# Side-chain substitutions in a nanobody against a DUF6265 domain-containing protein

The target was a DUF6265 domain-containing protein from Sphingomonadales, possibly represented here by a single domain. Its site combined β-strands and loops bearing acidic, aromatic and aliphatic side chains. The binder was a 126-residue nanobody, numbered sequentially rather than by an antibody scheme. All structures, and all verdicts on whether binding improved, worsened or held, were computed rather than measured.

Target sequence: MGALLVLATGAALALAGDTATLPDWMAGCWVSETEGEWVEECWTPARGGIMLGTNRTGKRSGGESPAGWEMMQIGPVHPDAEPAVRGLAFRASLRGSPWTAFERVAGTAPGVTFLNTGHDYPQRIHYWREGELLKAEVSLADGSESMKWTFRKAE

Starting nanobody: DVQLVESGGGLVQAGGSLRLSCAASGFTFSKRFMYWGRQAPGKGREWVSGIMISDSSTAYASSVKGRFTISRDNAKNTLYLQMNNLKPEDTALYYCVKAMLGKLSSFPDDDYFDYWGQGTQVTVSS

The two are predicted to dock like this:
């Protein structure tokens, strides 16, 4: 009688909290430049259960107007709940406007997706990596009216 | 530099039609919601119509719905406004508008317009 009892840990079940995992792979400052314009987006590394973000936009030739800007936060929906049910939300303020929250949803695509079907636009926010690039997409909930950015790491 | 150049205005009799164009440059037109506004003499600016990044998502002020059609050609960086069944109260300076860049974009909030053109005059005689 020499059977080794191996208790299956919840390694596969430990991934059941994917919606609560902070997307630390978004950390850093990222730049997208197109004809006439630049976009910069920066995220702090995951720490203390949150990530803080900023977005700025401006003209490549130098601007007569202040840059456009947004502030963002990724953190728990329910910070006081048990970890498995805290959830994750993307929150943003366009130029100091009241904050809008989007809750993380599961998806088949790589990366992280946040949804708010009650918002007029966007309703869906998706981030992912392609190699050294950070990709961002916003759209209506069904994926229509999609806008995309391709960001390279800034220095 | 950002430029928005409107054209296609003019004098027209009530019931007539005009098509306005807005040639855009200096930014990524296909990634911007675009709008038409107007200003009649002695009045404030009025939002007329808006369009997301495709022709399928549009909105109109109630005063022009059913008569005006907004559209865009992303390959030509051009915004259009087809105006049918024009009325004397449609007389105004018409201008296209570019909103500020951001992931949280929606239909226009007058407080945060980024840039607007010089305008093209539409005059509707009775």
């Amino acid at each position: 009688m020499g059977a080794l009892l191996v208790l299956a840990t919840g390694a596969a079940l430990a991934l059941a909290g994917d919606t609560a995992t902070l997307p630390d792979w978004m950390a850093g400052c990222w730049v997208s430049e197109t004809e006439g314009e630049w976009v910069e987006e920066c995220w702090t590394p995951a720490r203390g259960g949150i990530m803080l973000g900023t977005n700025r936009t401006g003209k490549r030739s130098g601007g007569e107007s202040p840059a456009g800007w947004e502030m963002m936060q990724i953190g728990p929906v329910h910070p006081d709940a048990e970890p498995a049910v805290r959830g994750l939300a993307f929150r943003a303020s366009l130029r100091g406007s009241p904050w809008t929250a989007f809750e993380r949803v599961a998806g088949t695509a790589p990366g992280v997706t946040f949804l708010n079907t009650g918002h007029d636009y966007p309703q869906r926010i998706h981030y992912w990596r392609e190699g050294e690039l950070l990709k961002a997409e916003v759209s209506l909930a069904d994926g229509s009216e999609s806008m995309k950015w391709t960001f390279r790491k800034a220095e | 530099d950002v430029q928005l150049v409107e054209s296609g205005g003019g004098l027209v009799q009530a019931g007539g039609s005009l098509r306005l164009s807005c040639a855009a440059s200096g930014f990524t037109f296909s990634k911007r919601f675009m709008y038409w506004g107007r200003q009649a003499p002695g009045k404030g600016r009025e939002w007329v119509s808006g369009i997301m990044i495709s022709d399928s998502s549009t909105a109109y002020a109630s005063s022009v719905k059913g008569r005006f059609t907004i559209s865009r050609d992303n390959a030509k960086n051009t915004l259009y406004l087809q105006m049918n069944n024009l009325k004397p109260e449609d007389t105004a300076l018409y201008y296209c508008v570019k909103a500020m860049l951001g992931k949280l974009s929606s239909f226009p909030d007058d407080d945060y317009f980024d840039y607007w053109g010089q305008g093209t005059q539409v005059t509707v005689s009775s």

Initially, the binder's CDR1 and CDR3 met target E37, while CDR2 lay against target Y121 and E145. Each variant was compared with the working design, the best found up to that point.

## M52L

Predicted affinity rose with M52L in CDR2, and this variant became the working design. Leucine, like methionine, rested against target Y121 and E145. The pose shifted, bringing binder T28 and R32 into polar contact with target E35, so the gain may reflect repositioning more than local packing.

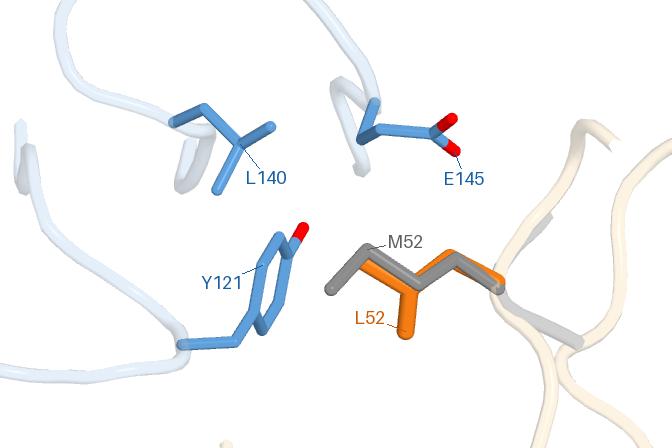
M52L is shown near target Y121, L140 and E145, with the old side chain gray, the new one orange and target residues blue. Throughout, dashed lines are the polar contacts of just the one model drawn; the text follows the consensus of the predictions, so the two can differ.

## R32Y

The calculation disfavored R32Y in CDR1. Arginine had formed salt bridges with target E35 and E37, whereas tyrosine only hydrogen-bonded to and leaned on E37. A neutral ring probably suited this acidic patch less well than a cation.

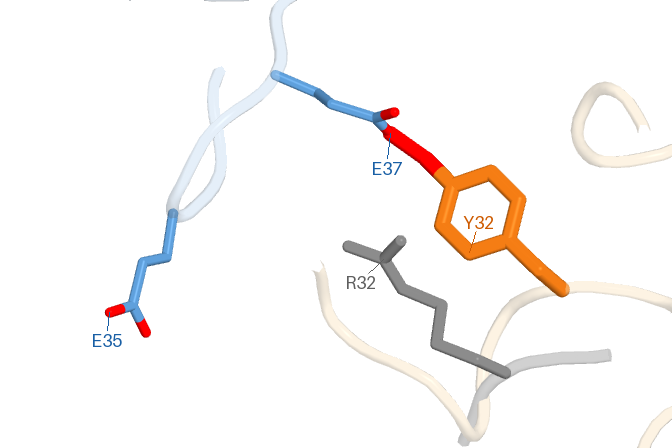
R32Y is shown with target E35 and E37.

## L101R

L101R in CDR3 was expected to give a weaker binder. The leucine backbone had hydrogen-bonded to target E37, but the variant could not be placed reliably, leaving no new contacts to interpret.

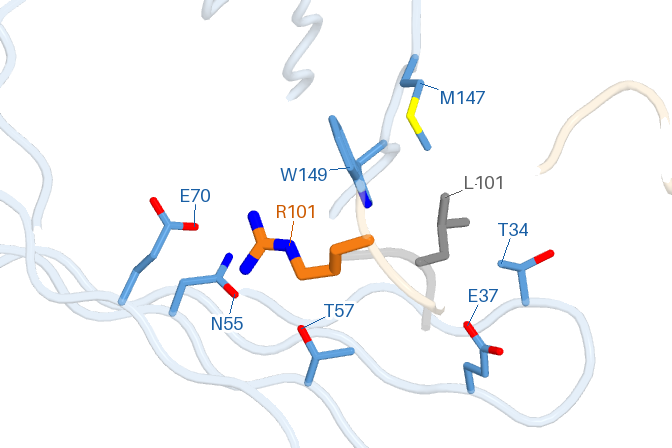
L101R is overlaid on the earlier pose near target T34, E37, T57 and W149.

## S105A

S105A in CDR3 left predicted affinity about level and was not retained. A backbone hydrogen bond to target H119 disappeared, and alanine merely grazed target Y121. New bonds between binder K103 and target E70 may have compensated.

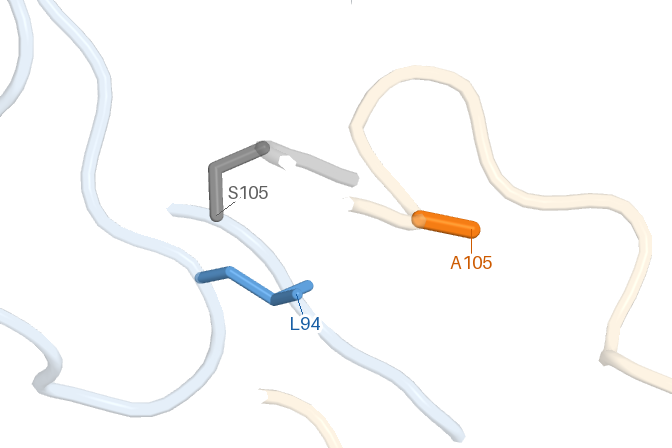
S105A is shown near target L94, with the old binder overlaid on the new pose.

## I53L

The calculation favored I53L in CDR2, which joined the working design. Both isomers touched target E145 and hydrogen-bonded to it through the backbone, so the contacts did not explain the improvement.

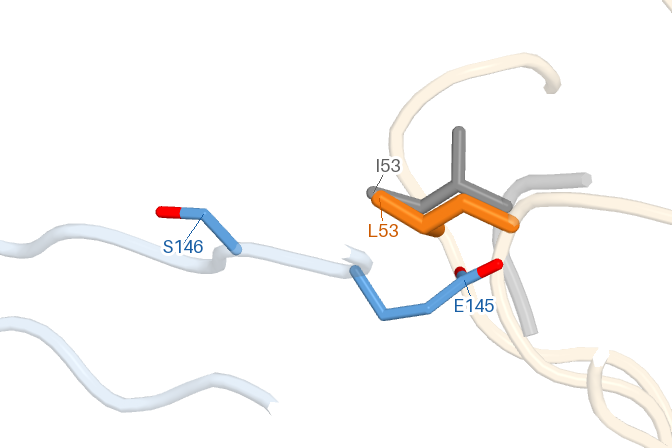
I53L is shown with target E145 and S146.

## D111G

With D111G in CDR3, predicted affinity fell. Aspartate had made no persistent target contact, and glycine only brushed target P66, A67, G68 and R95. The pose moved, and binder L101 lost its hold on target T34 and E37, perhaps because glycine loosened the loop.

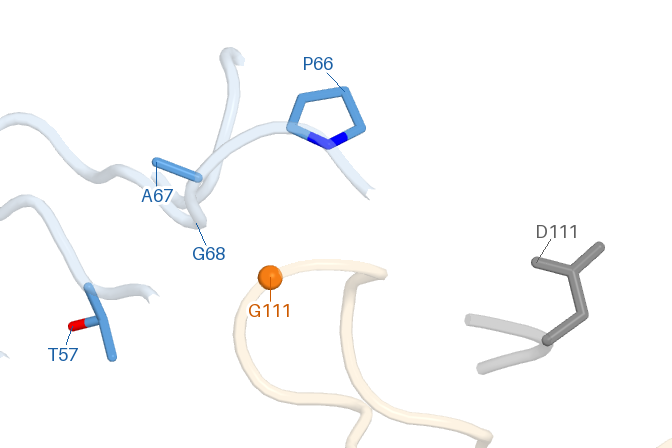
D111G is shown near target P66, A67 and G68, with the old binder overlaid on the new pose.

## S54P

S54P in CDR2 was strongly disfavored by the calculation. Serine had hydrogen-bonded to target E145 through both backbone and side chain, and the variant yielded no dependable pose. Proline lacks an amide hydrogen and a hydroxyl, which plausibly removed this anchor.

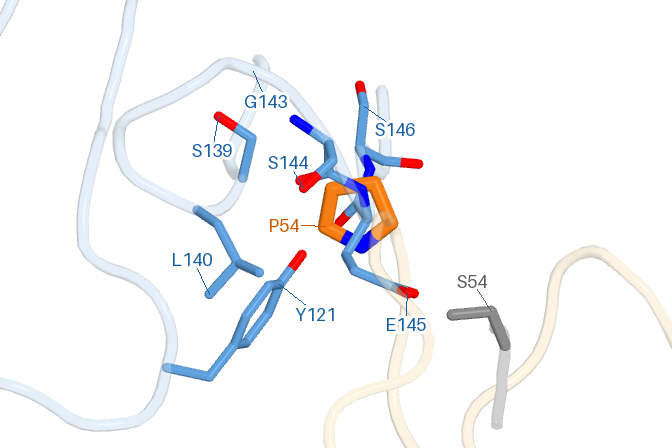
S54P is overlaid on the earlier pose near target Y121, S144, E145 and S146.

## L101R with L52 and L53

Tested on the updated working design, L101R lowered predicted affinity. Leucine had contacted target T34, E37 and W149; arginine instead hydrogen-bonded to target N55 and T57 and paired with E70. The pose shifted, and binder L104 and S105 lost their bonds to E70, suggesting that the new salt bridge displaced useful interactions.

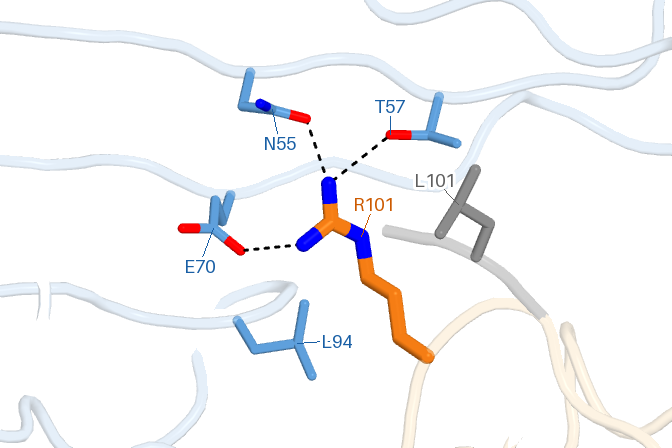
L101R is shown with target N55, T57 and E70, with the old binder overlaid on the new pose.

## K98Y

Predicted affinity dropped sharply with K98Y in CDR3. A salt bridge to target E37 became a hydrogen bond, and in the altered pose binder T28 and R32 lost bonds to target E35. The charge pair may have held this edge of the interface in register.

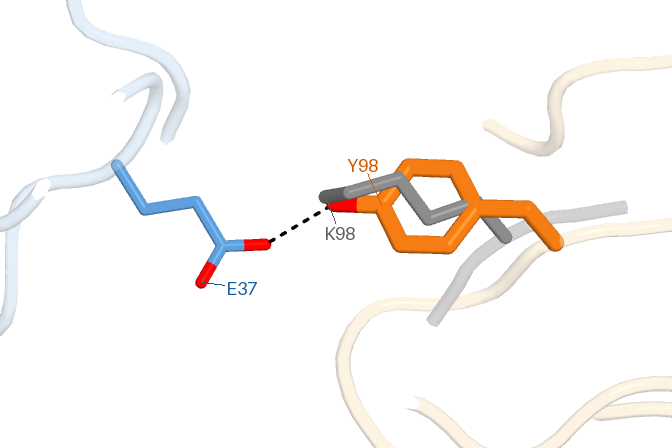
K98Y is shown with target E37.

## T28V

T28V in CDR1 was expected to make a much weaker binder. Threonine had hydrogen-bonded to target E35 through side chain and backbone, while valine only touched it. Because the residues are similar in shape, the missing hydroxyl was the likely cause.

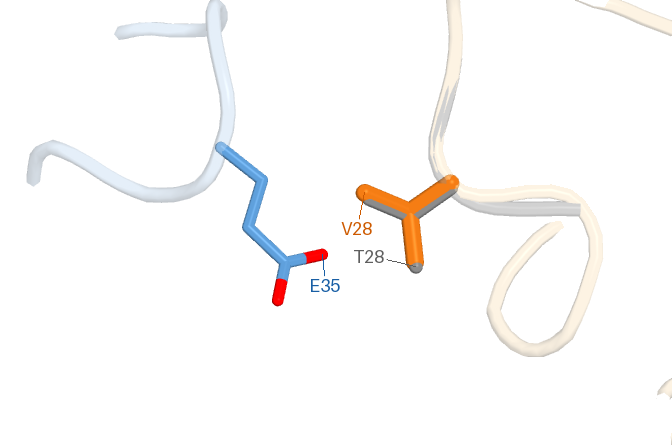
T28V is shown with target E35, with the old binder overlaid on the new pose.

## M100Y

The calculation weighed heavily against M100Y in CDR3. Methionine had lain across target E37, T57 and G58, of which tyrosine kept only T57. The pose changed, breaking salt bridges from binder R32 to target E35 and binder K98 to target E37. The rigid ring probably fitted poorly where a flexible chain had lain.

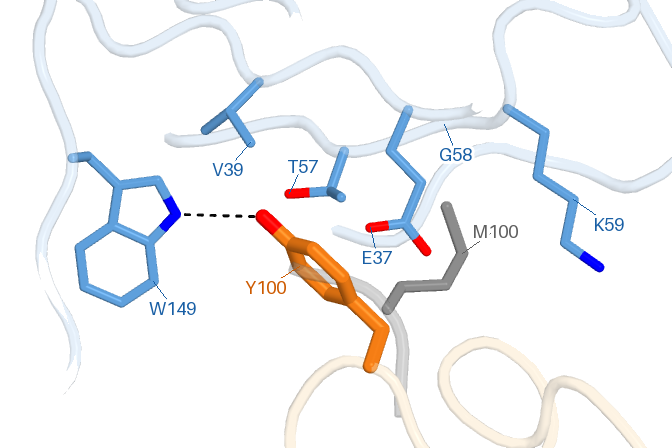
M100Y is shown with target E37, T57, G58 and K59.

## K98G

K98G caused a large fall in predicted affinity. Glycine made no lasting target contact, the salt bridge to target E37 vanished, and the shifted binder again lost bonds to target E35. Similar results with glycine and tyrosine pointed to lost charge rather than added bulk.

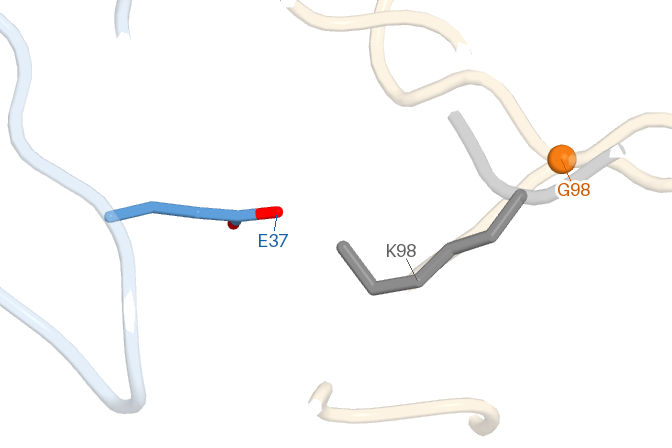
K98G is shown with target E37.

## F33Y

F33Y in CDR1 was disfavored by the calculation. Tyrosine preserved the packing against target Y121 and M147 and added a hydrogen bond to Y121, but binder S105 lost its bonds to target E70. The extra bond may not have repaid the cost of accommodating a hydroxyl among hydrophobic neighbors.

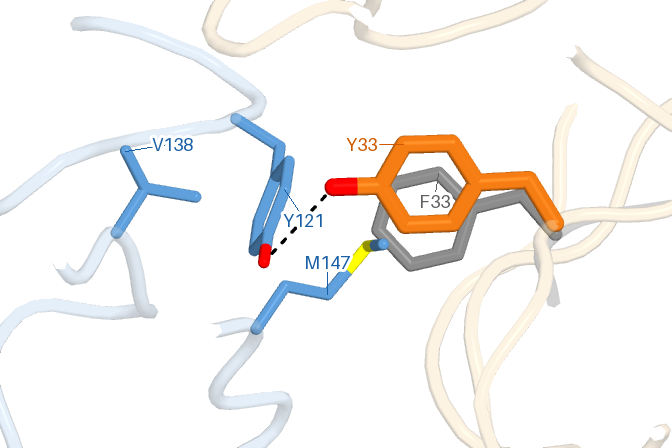
F33Y is shown with target Y121, V138 and M147.

## Y115F

Predicted affinity was essentially unchanged by Y115F in CDR3, and tyrosine was kept. Its contact with target K59 was lost, but binder D114 formed a salt bridge to that lysine, possibly offsetting the loss.

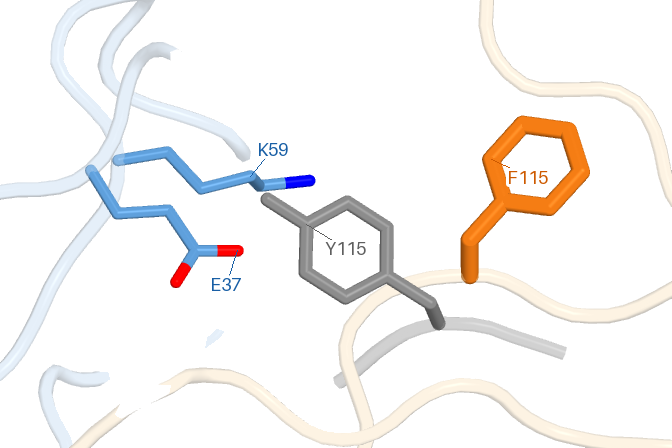
Y115F is shown with target E37 and K59.

## S106T

The calculation was indifferent to S106T in CDR3, which was not adopted. Serine had only skimmed target L94, Y121 and P122, and threonine skimmed Y121 alone. Such loose contact presumably left room for a methyl group.

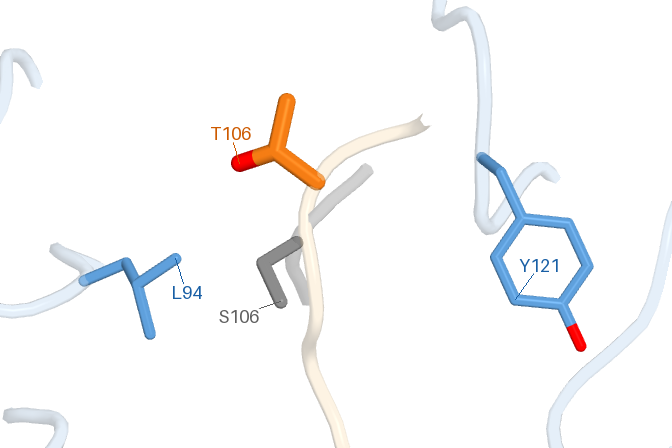
S106T is shown with target L94 and Y121.

## L104M

L104M in CDR3 was expected to give a stronger binder and was carried forward. Methionine retained the contact with target W149, although the backbone hydrogen bond to target E70 was lost. Its flexible, sulfur-containing chain may have fitted the indole better, but no added contact confirmed this.

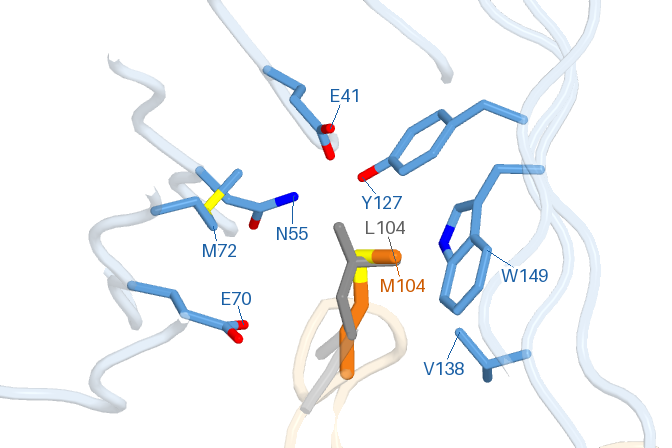
L104M is shown near target E70, M72, V138 and W149.

## L101R with L52, L53 and M104

On this background, L101R reduced predicted affinity. Arginine kept the backbone bond to target E37 and replaced packing against target T34 with hydrogen bonds to T34 and the target K148 backbone. Binder D109 lost its salt bridge to target R95. All the arginine variants fared worse, suggesting that a compact nonpolar residue suited this position better.

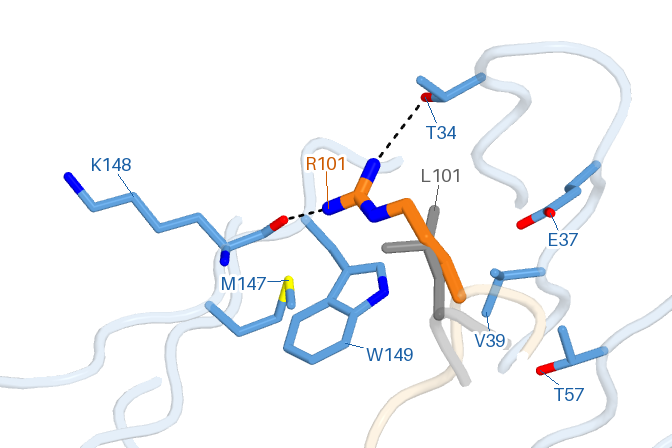
L101R is shown with target T34, E37, K148 and W149.

## S57H

S57H in CDR2 was expected to weaken binding. Histidine touched target L140 and E145 but gave up serine's hydrogen bond to E145. Binder D114 also came close to the like-charged target E37. The added packing apparently did not offset these changes.

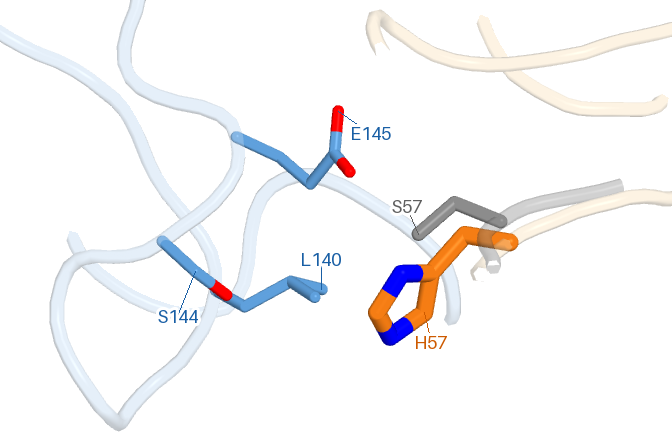
S57H is shown with target L140, S144 and E145.

## Final design

The best design combined M52L, I53L and L104M. The calculation strongly favored it over the starting nanobody, and its interface was modelled with confidence.

Final nanobody: DVQLVESGGGLVQAGGSLRLSCAASGFTFSKRFMYWGRQAPGKGREWVSGILLSDSSTAYASSVKGRFTISRDNAKNTLYLQMNNLKPEDTALYYCVKAMLGKMSSFPDDDYFDYWGQGTQVTVSS

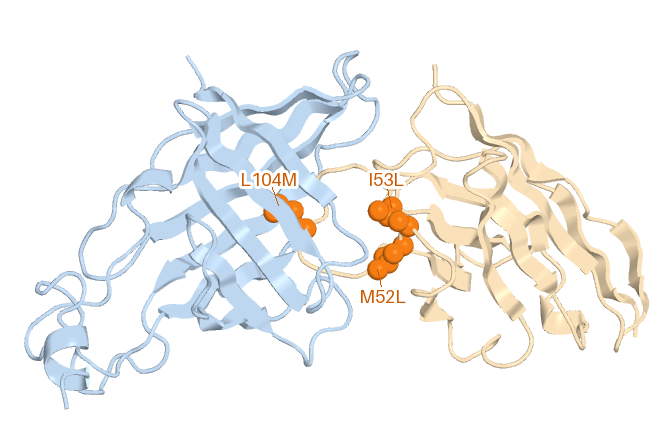
The final complex is shown with the target pale blue, the binder pale orange and the substituted side chains as orange spheres.

## What the predictions favored

The predictions favored binders that satisfied the target's glutamates: cations at binder positions 32 and 98 for E37, a hydroxyl at 28 for E35, and serines at 54 and 57 for E145. Around these anchors they favored nonpolar side chains, namely phenylalanine at 33 against target Y121 and M147, leucine at 52, 53 and 101, and methionine at 100 across the target strands and at 104 against target W149.

In the final model, binder S106 and F107 also made backbone bonds with target Y121, and binder D109 and D111 paired with target R95. Small changes at binder positions 105, 106 and 115 were tolerated.

The predictions argued against removing the charges or hydroxyls that met the target's glutamates, and against proline at binder position 54, glycine at 111, tyrosine at 33 or 100, and arginine at 101. Modest exchanges between nonpolar side chains that preserved the polar anchors fared best.